Nanobody design against a Photobacterium metal-binding protein

The target was a metal-binding protein from Photobacterium, or possibly one domain of it. Its site combined a helical face with a neighbouring strand and loops, offering both hydrophobic and polar side chains.

Target sequence: MNTFHAHDILNLLIESDTPYTLATLKTEVVDKFGADATFYTCKLKDLSIEQLLQFFVEKNKVTINDDIVTANIANMCHH

Starting nanobody: EVQLVESGGGVVQPGGSLRLSCVASRIDFSGSLLAWYRQTPGNQRDWLATIQSGGGAQYADSVKGRFTVSRDNAKNTVYLQMNSLRPEDTALYYCRDVLFDYWGQGTLVTVSS

Co-folded model of the target and the binder:
Amino acid sequence: MNTFHAHDILNLLIESDTPYTLATLKTEVVDKFGADATFYTCKLKDLSIEQLLQFFVEKNKVTINDDIVTANIANMCHH
Amino acid sequence: EVQLVESGGGVVQPGGSLRLSCVASRIDFSGSLLAWYRQTPGNQRDWLATIQSGGGAQYADSVKGRFTVSRDNAKNTVYLQMNSLRPEDTALYYCRDVLFDYWGQGTLVTVSS
């Protein structure tokens, strides 16, 4: 099972020239990381893309309104 | 099985108010991203408001200032307070768990003079 850092998803959102919907983001995640990909943070492991997005929304890293997924760049920008 | 059950719809005169409720079962309600939508016959469902677990809310421009979404995590319930209702607010109103794509059955709101 392939596992990837959560920041890889944030980078997709930040680097994209066009906004993602939930549907287009999930399709891109499958294309880029595989259908069985899981994600991890410093404290959480084995997250699905839905669970990861829930974590990002809870931490104000991402906003989702009317299926449009937006990265909150001000909340990401430090090392 | 996940269930979202809306209630509180009814008939109200223009300028009136209603409060809708959506009770959720078998979800992680405290962490959930919940939203309200509405639908008129022959049209797509229109997004109205989203509320995250901490209470932060966003609104569609069409309802901003008139509608307020809130949540009570102890009761697994999200609310939509609708004020200054207009005939164009007549619709079937739905509650949704956004990330997992669960929908309620809807509750009908009719605004007529």

A computed assessment of the interface underlay every outcome below, and neither structures nor binding were measured. Numbering is sequential along each chain, not by an antibody scheme.

At the start, the binder's G31 and L33 in CDR1 met target Q54, V57 and I64. Its framework W47 lay against target N65 and D66, while Q52 and Q58 in CDR2 reached target V57, N60 and N65. In CDR3, R96 paired with target D67, and L99 and F100 rested on the target helix carrying E50, L53 and Q54. All replacements were in the binder, each trial being made on and compared with the best design so far, called the parent.

Trial 1. S53→L/F100→M ranked worse. In CDR2, leucine packed against target E58, which serine had only grazed, and in CDR3 methionine took over the ring's contact with target E50. Binder Q52 lost its hydrogen bond to target N60. The added packing apparently did not make up for losing that bond or the ring.

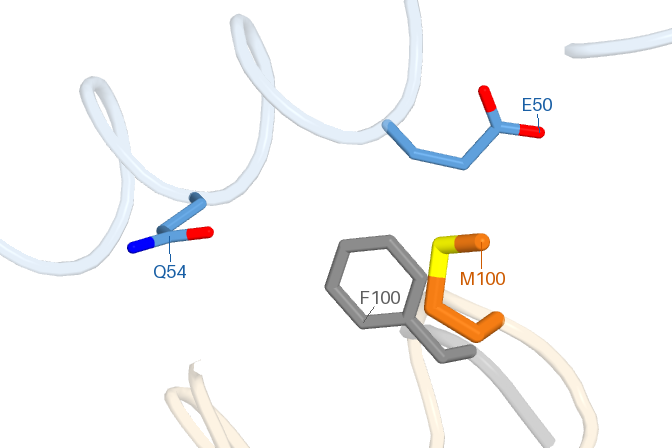
F100→M is shown near target E50 and Q54, with the old side chain gray, the new one orange and target residues blue. Dashes in these pictures mark polar contacts in a single prediction; some don't hold up in repeat predictions, and the text doesn't count them.

Trial 2. F100→M alone was predicted to be very harmful. The model could no longer place the binder reliably, suggesting that a flexible chain was a poor substitute for a flat ring against target E50. By comparison, S53→L seemed to have softened the damage in trial 1.

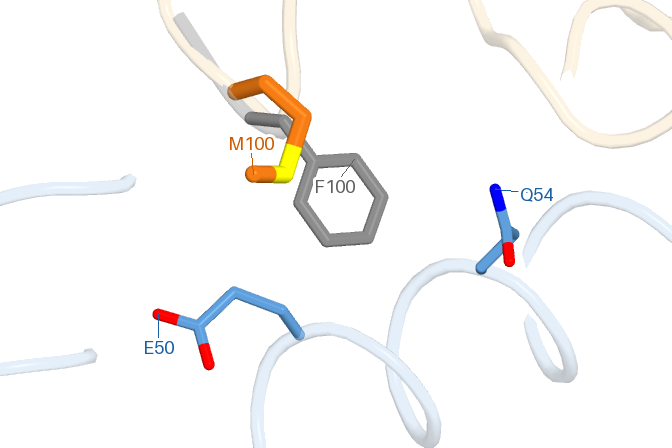
F100→M is shown with target E50 and Q54.

Trial 3. With Q58→D, computed binding went up. Glutamine at this CDR2 position had only packed against target N65, whereas the shorter aspartate also hydrogen-bonded to it, as did binder T50. A carboxylate is a good acceptor for an asparagine amide, and this pairing plausibly outweighed the loss of binder Q52's hydrogen bonds to target N60 and the V57 backbone. This variant became the parent.

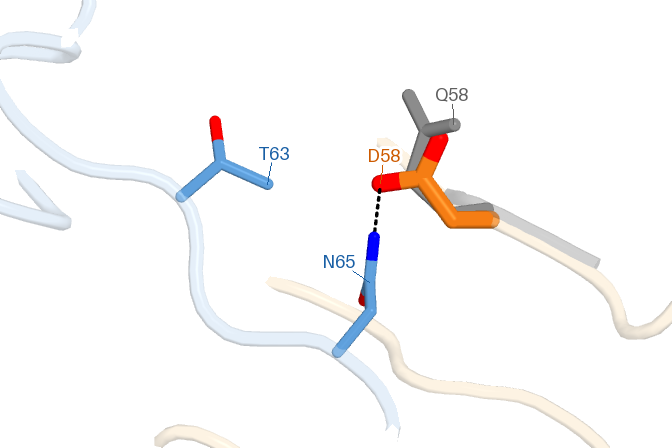
Q58→D is shown with target T63 and N65.

Trial 4. F100→W was predicted to be harmless, though no improvement. The larger ring kept the contact with target E50 and extended along the helix to Q54. There seemed to be room for it but little reward, and the parent kept F100.

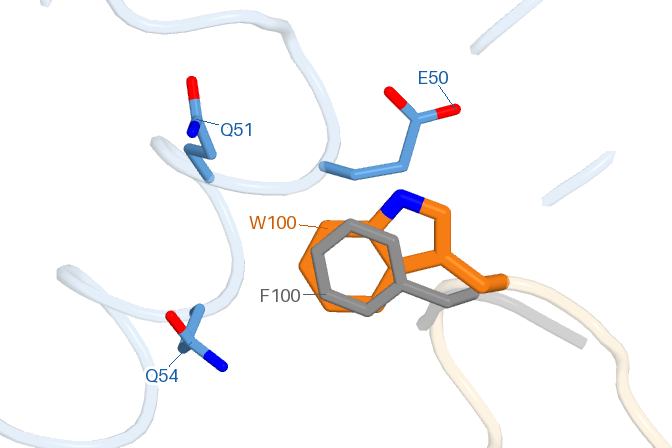
F100→W is shown with target E50, Q51 and Q54.

Trial 5. The predicted effect of T50→V/F100→Y was strongly negative, and the binder's placement became uncertain. Valine resembles threonine in shape but lacks the hydroxyl suited to hydrogen bonding with target N65, while tyrosine added a hydroxyl to the ring that had faced target E50. Either could have been responsible.

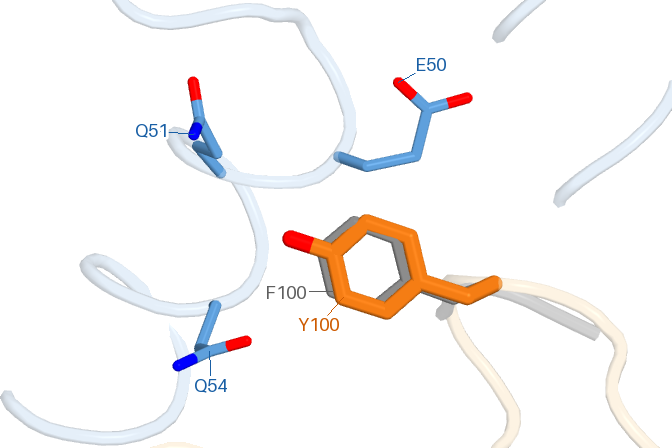
F100→Y is laid onto the parent's pose beside target E50, Q51 and Q54.

Trial 6. G31→R/S53→G ranked better, and both replacements were carried forward. Glycine in CDR1 had offered only a backbone hydrogen bond to target Q54. Arginine packed against Q54, hydrogen-bonded to it and formed a salt bridge with target E58. Binder position 53 gave up a marginal touch on that glutamate. The long, positive side chain was the likelier source of the gain, although neither replacement was tested alone.

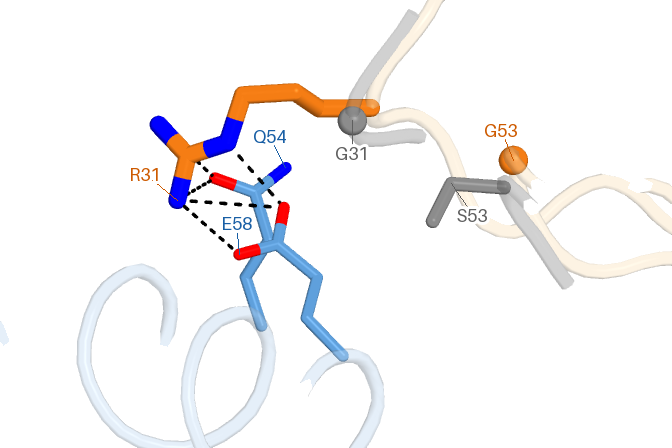
G31→R and S53→G are shown with target Q54 and E58.

Trial 7. R31→S/L33→V sent computed binding sharply down. Serine still touched target Q54 but lost arginine's hydrogen bond to it and the salt bridge with target E58. Valine kept target V57 but no longer reached I64. Binder Q52 gained contacts along target T63, I64 and N65, which apparently could not offset the shortening of both CDR1 side chains.

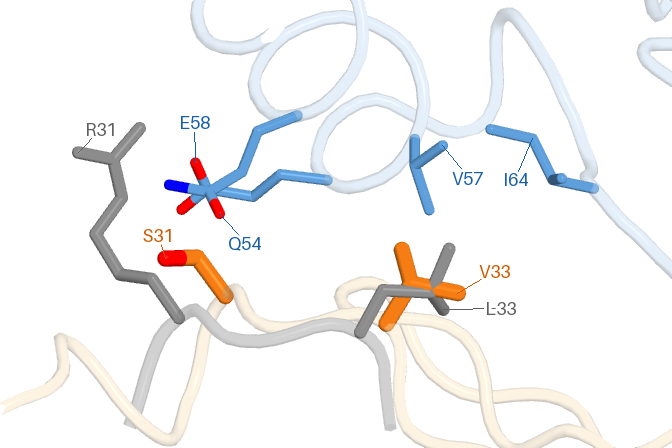
R31→S and L33→V are shown with target Q54, V57, E58 and I64.

Trial 8. T50→A/L99→Y ranked far worse, with no dependable model of the complex. Alanine removed the hydroxyl available to target N65. In the parent, L99 packed on target L53 and Q54 while its backbone hydrogen-bonded to target K26, and tyrosine may have been too bulky for that spot. The two effects could not be separated.

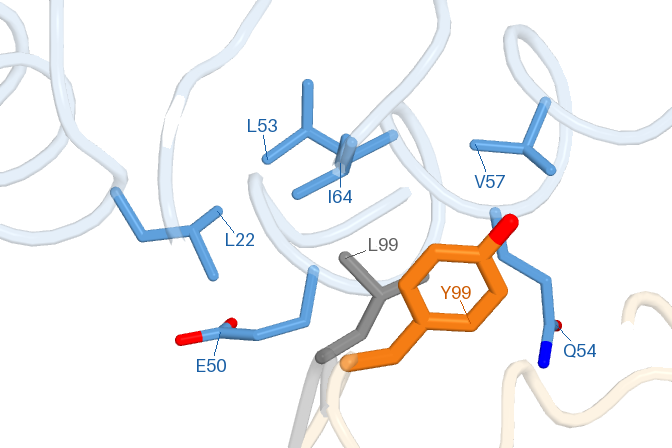
L99→Y is laid onto the parent's pose among target L22, E50, L53, Q54, V57 and I64.

Trial 9. D58→H/V98→L was predicted to be very harmful. Leucine in CDR3 packed against target L22 and I64, which valine had hardly reached. Histidine stayed against target N65, but neither it nor binder T50 hydrogen-bonded there any longer. Those lost bonds were a plausible cause, though the larger residue at binder position 98 may also have contributed.

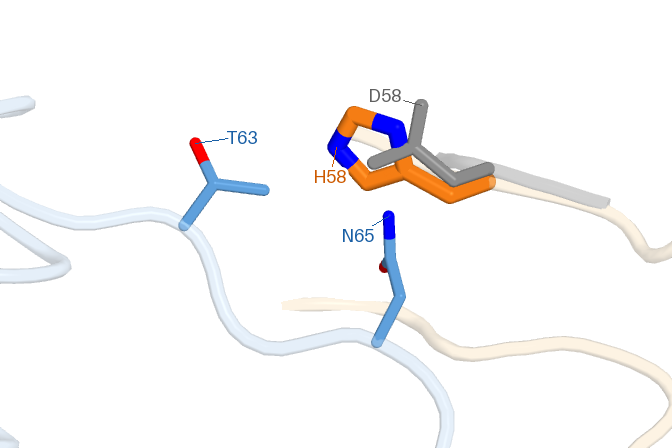
D58→H is shown with target T63 and N65.

Trial 10. For R96→H/F100→H, the predicted effect was strongly negative, and no reliable binding mode emerged. Histidine is shorter than arginine and mostly uncharged, so it was unlikely to preserve the salt bridge with target D67. It also offered a smaller, more polar ring than phenylalanine to target E50.

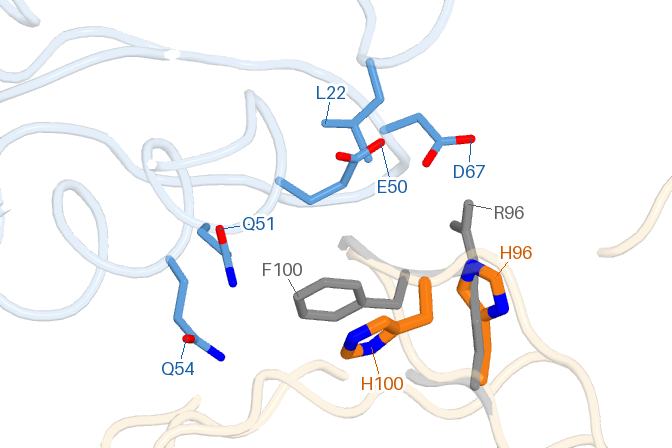
R96→H and F100→H are laid onto the parent's pose with target L22, E50, Q51, Q54 and D67.

Trial 11. Computed binding went far down with L33→Y/R96→I, and the model did not settle on an arrangement. Isoleucine could not supply the positive charge that had paired with target D67. Tyrosine may also have crowded target V57 and I64, where leucine had fitted.

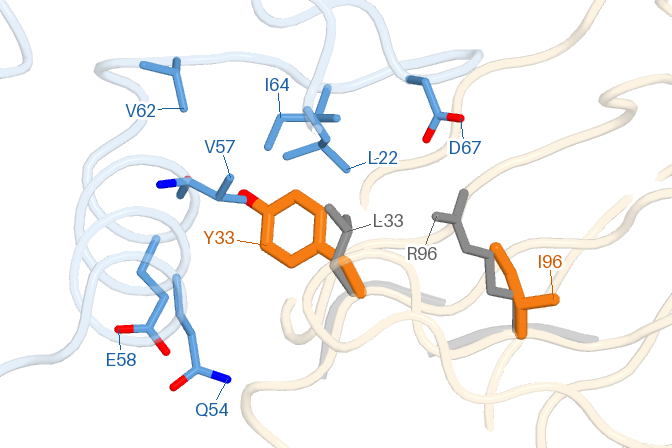
L33→Y and R96→I are laid onto the parent's pose with target L22, Q54, V57, E58, V62, I64 and D67.

Trial 12. D58→L ranked far worse. Leucine only brushed target T63 and I64, and the hydrogen bonds from binder positions 58 and 50 to target N65 disappeared. As a lone replacement, it indicated that this spot needed aspartate's polar chemistry rather than a hydrophobic group of similar shape.

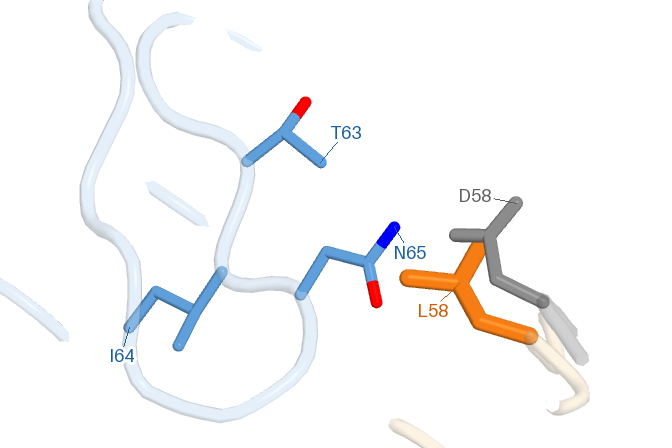
D58→L is shown with target T63, I64 and N65.

Trial 13. D58→E/F100→L was predicted to do substantial harm. Glutamate kept the charge and still touched target N65, but both it and binder T50 failed to hydrogen-bond there, perhaps because the extra methylene misplaced the carboxylate. Leucine, unlike the ring that had covered target E50, made no consistent contact. Both ends of the interface had thus lost something.

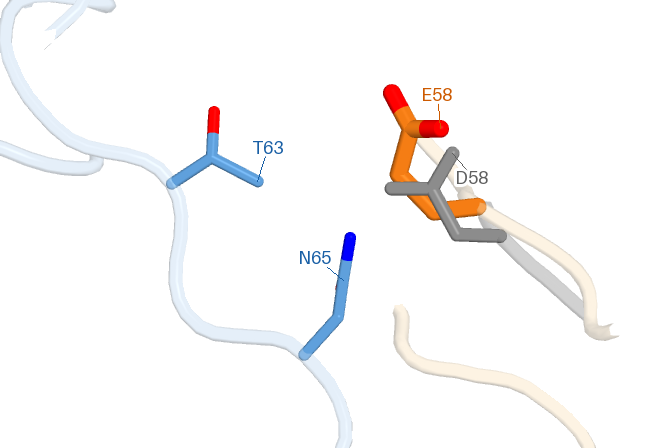
D58→E is shown with target T63 and N65.

Trial 14. S32→A/F100→W was predicted to be helpful, and this variant became the parent. Tryptophan spread from target E50 across Q51 and Q54, while alanine in CDR1, like serine before it, only skimmed Q54. The broader packing may have helped, but F100→W alone had been neutral on an earlier parent, so the gain could be assigned only to the pair.

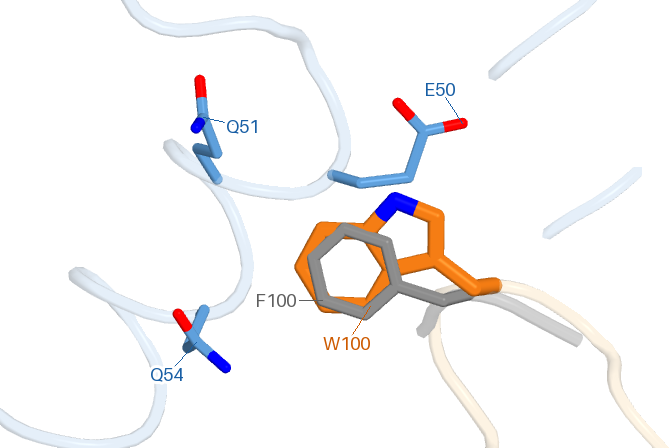
F100→W is shown against target E50, Q51 and Q54.

Trial 15. V98→F had a strongly negative predicted effect, leaving the binder without a trustworthy position. Valine had only lightly touched target L22 and I64. Although these hydrophobic neighbours had accommodated leucine in the trial 9 model, the gap was probably too tight for a rigid ring.

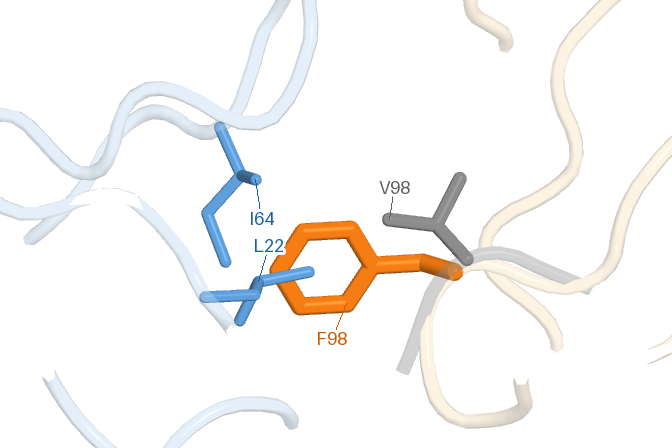
V98→F is laid onto the parent's pose beside target L22 and I64.

Trial 16. T50→S/L99→A ranked much worse, and the modelled complex was unreliable. Serine retained a hydroxyl that could in principle serve target N65, whereas alanine removed most of the side chain that had covered target L53 and Q54. Lost packing was a reasonable explanation, but threonine's methyl group may have mattered too.

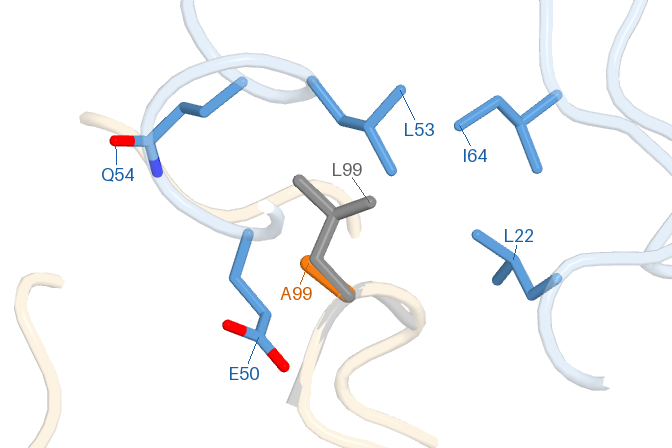
L99→A is laid onto the parent's pose with target L22, E50, L53, Q54 and I64.

Trial 17. R96→K left computed binding essentially unchanged. Lysine preserved the salt bridge with target D67, suggesting that a positive charge on a long side chain was sufficient. The parent retained arginine.

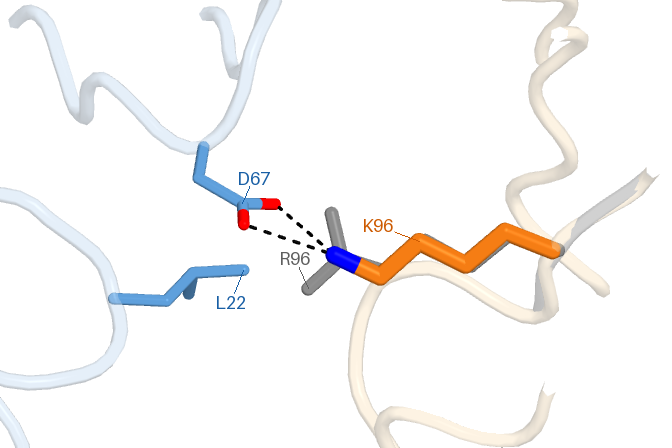
R96→K is shown with target L22 and D67.

Trial 18. With L33→M/L99→E, computed binding fell steeply and the binder could not be positioned with confidence. Glutamate would have put a negative charge against hydrophobic target L53, near the acidic E50. Methionine kept a nonpolar chain for target V57 and I64 but lacked leucine's branching. The charge seemed the likelier problem, though it was not isolated.

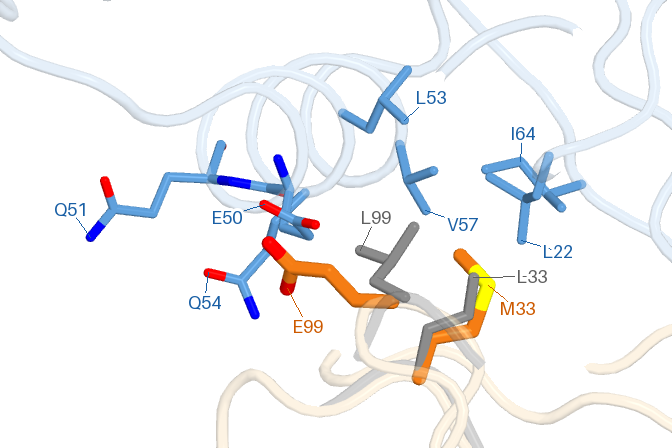
L33→M and L99→E are laid onto the parent's pose with target L22, E50, Q51, L53, Q54, V57 and I64.

The best design overall came from trial 14 and carried G31→R/S32→A/S53→G/Q58→D/F100→W. It ranked far better than the start, and its interface was predicted with confidence.

Final nanobody: EVQLVESGGGVVQPGGSLRLSCVASRIDFSRALLAWYRQTPGNQRDWLATIQGGGGADYADSVKGRFTVSRDNAKNTVYLQMNSLRPEDTALYYCRDVLWDYWGQGTLVTVSS

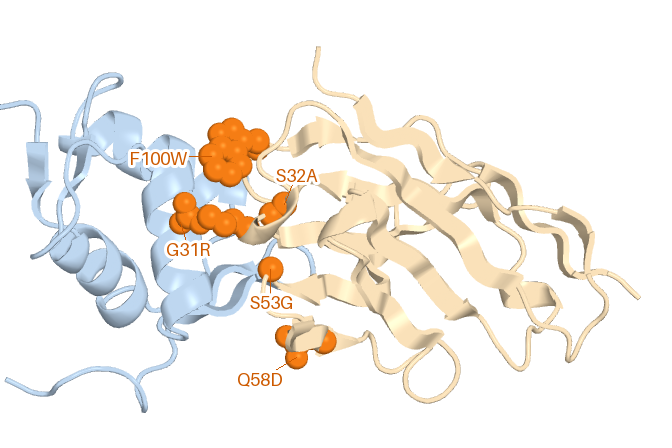
The whole final complex is shown with the target pale blue, the binder pale orange and side chains that differ from the start as orange spheres.

For this target, the predictions favored a hydrophobic centre flanked by well-matched polar contacts. At the centre, binder L33 covered target V57 and I64, and binder L99 covered target L53 and Q54 while its backbone bonded to target K26. Keeping both leucines was favored, though each was only ever replaced alongside another residue. Around them, the best designs had arginine at binder position 31 for target Q54 and E58, arginine or lysine at 96 for target D67, and phenylalanine or tryptophan at 100 against target E50. Target N65 was best served by binder D58 together with T50, with binder W47 packed alongside.

The clearest things to avoid, each predicted to be very harmful alone, were leucine at binder position 58, phenylalanine at 98 and methionine at 100. Paired replacements also argued, less directly, against losing the positive charge at binder position 31 or 96, altering T50, or exchanging D58 even for glutamate.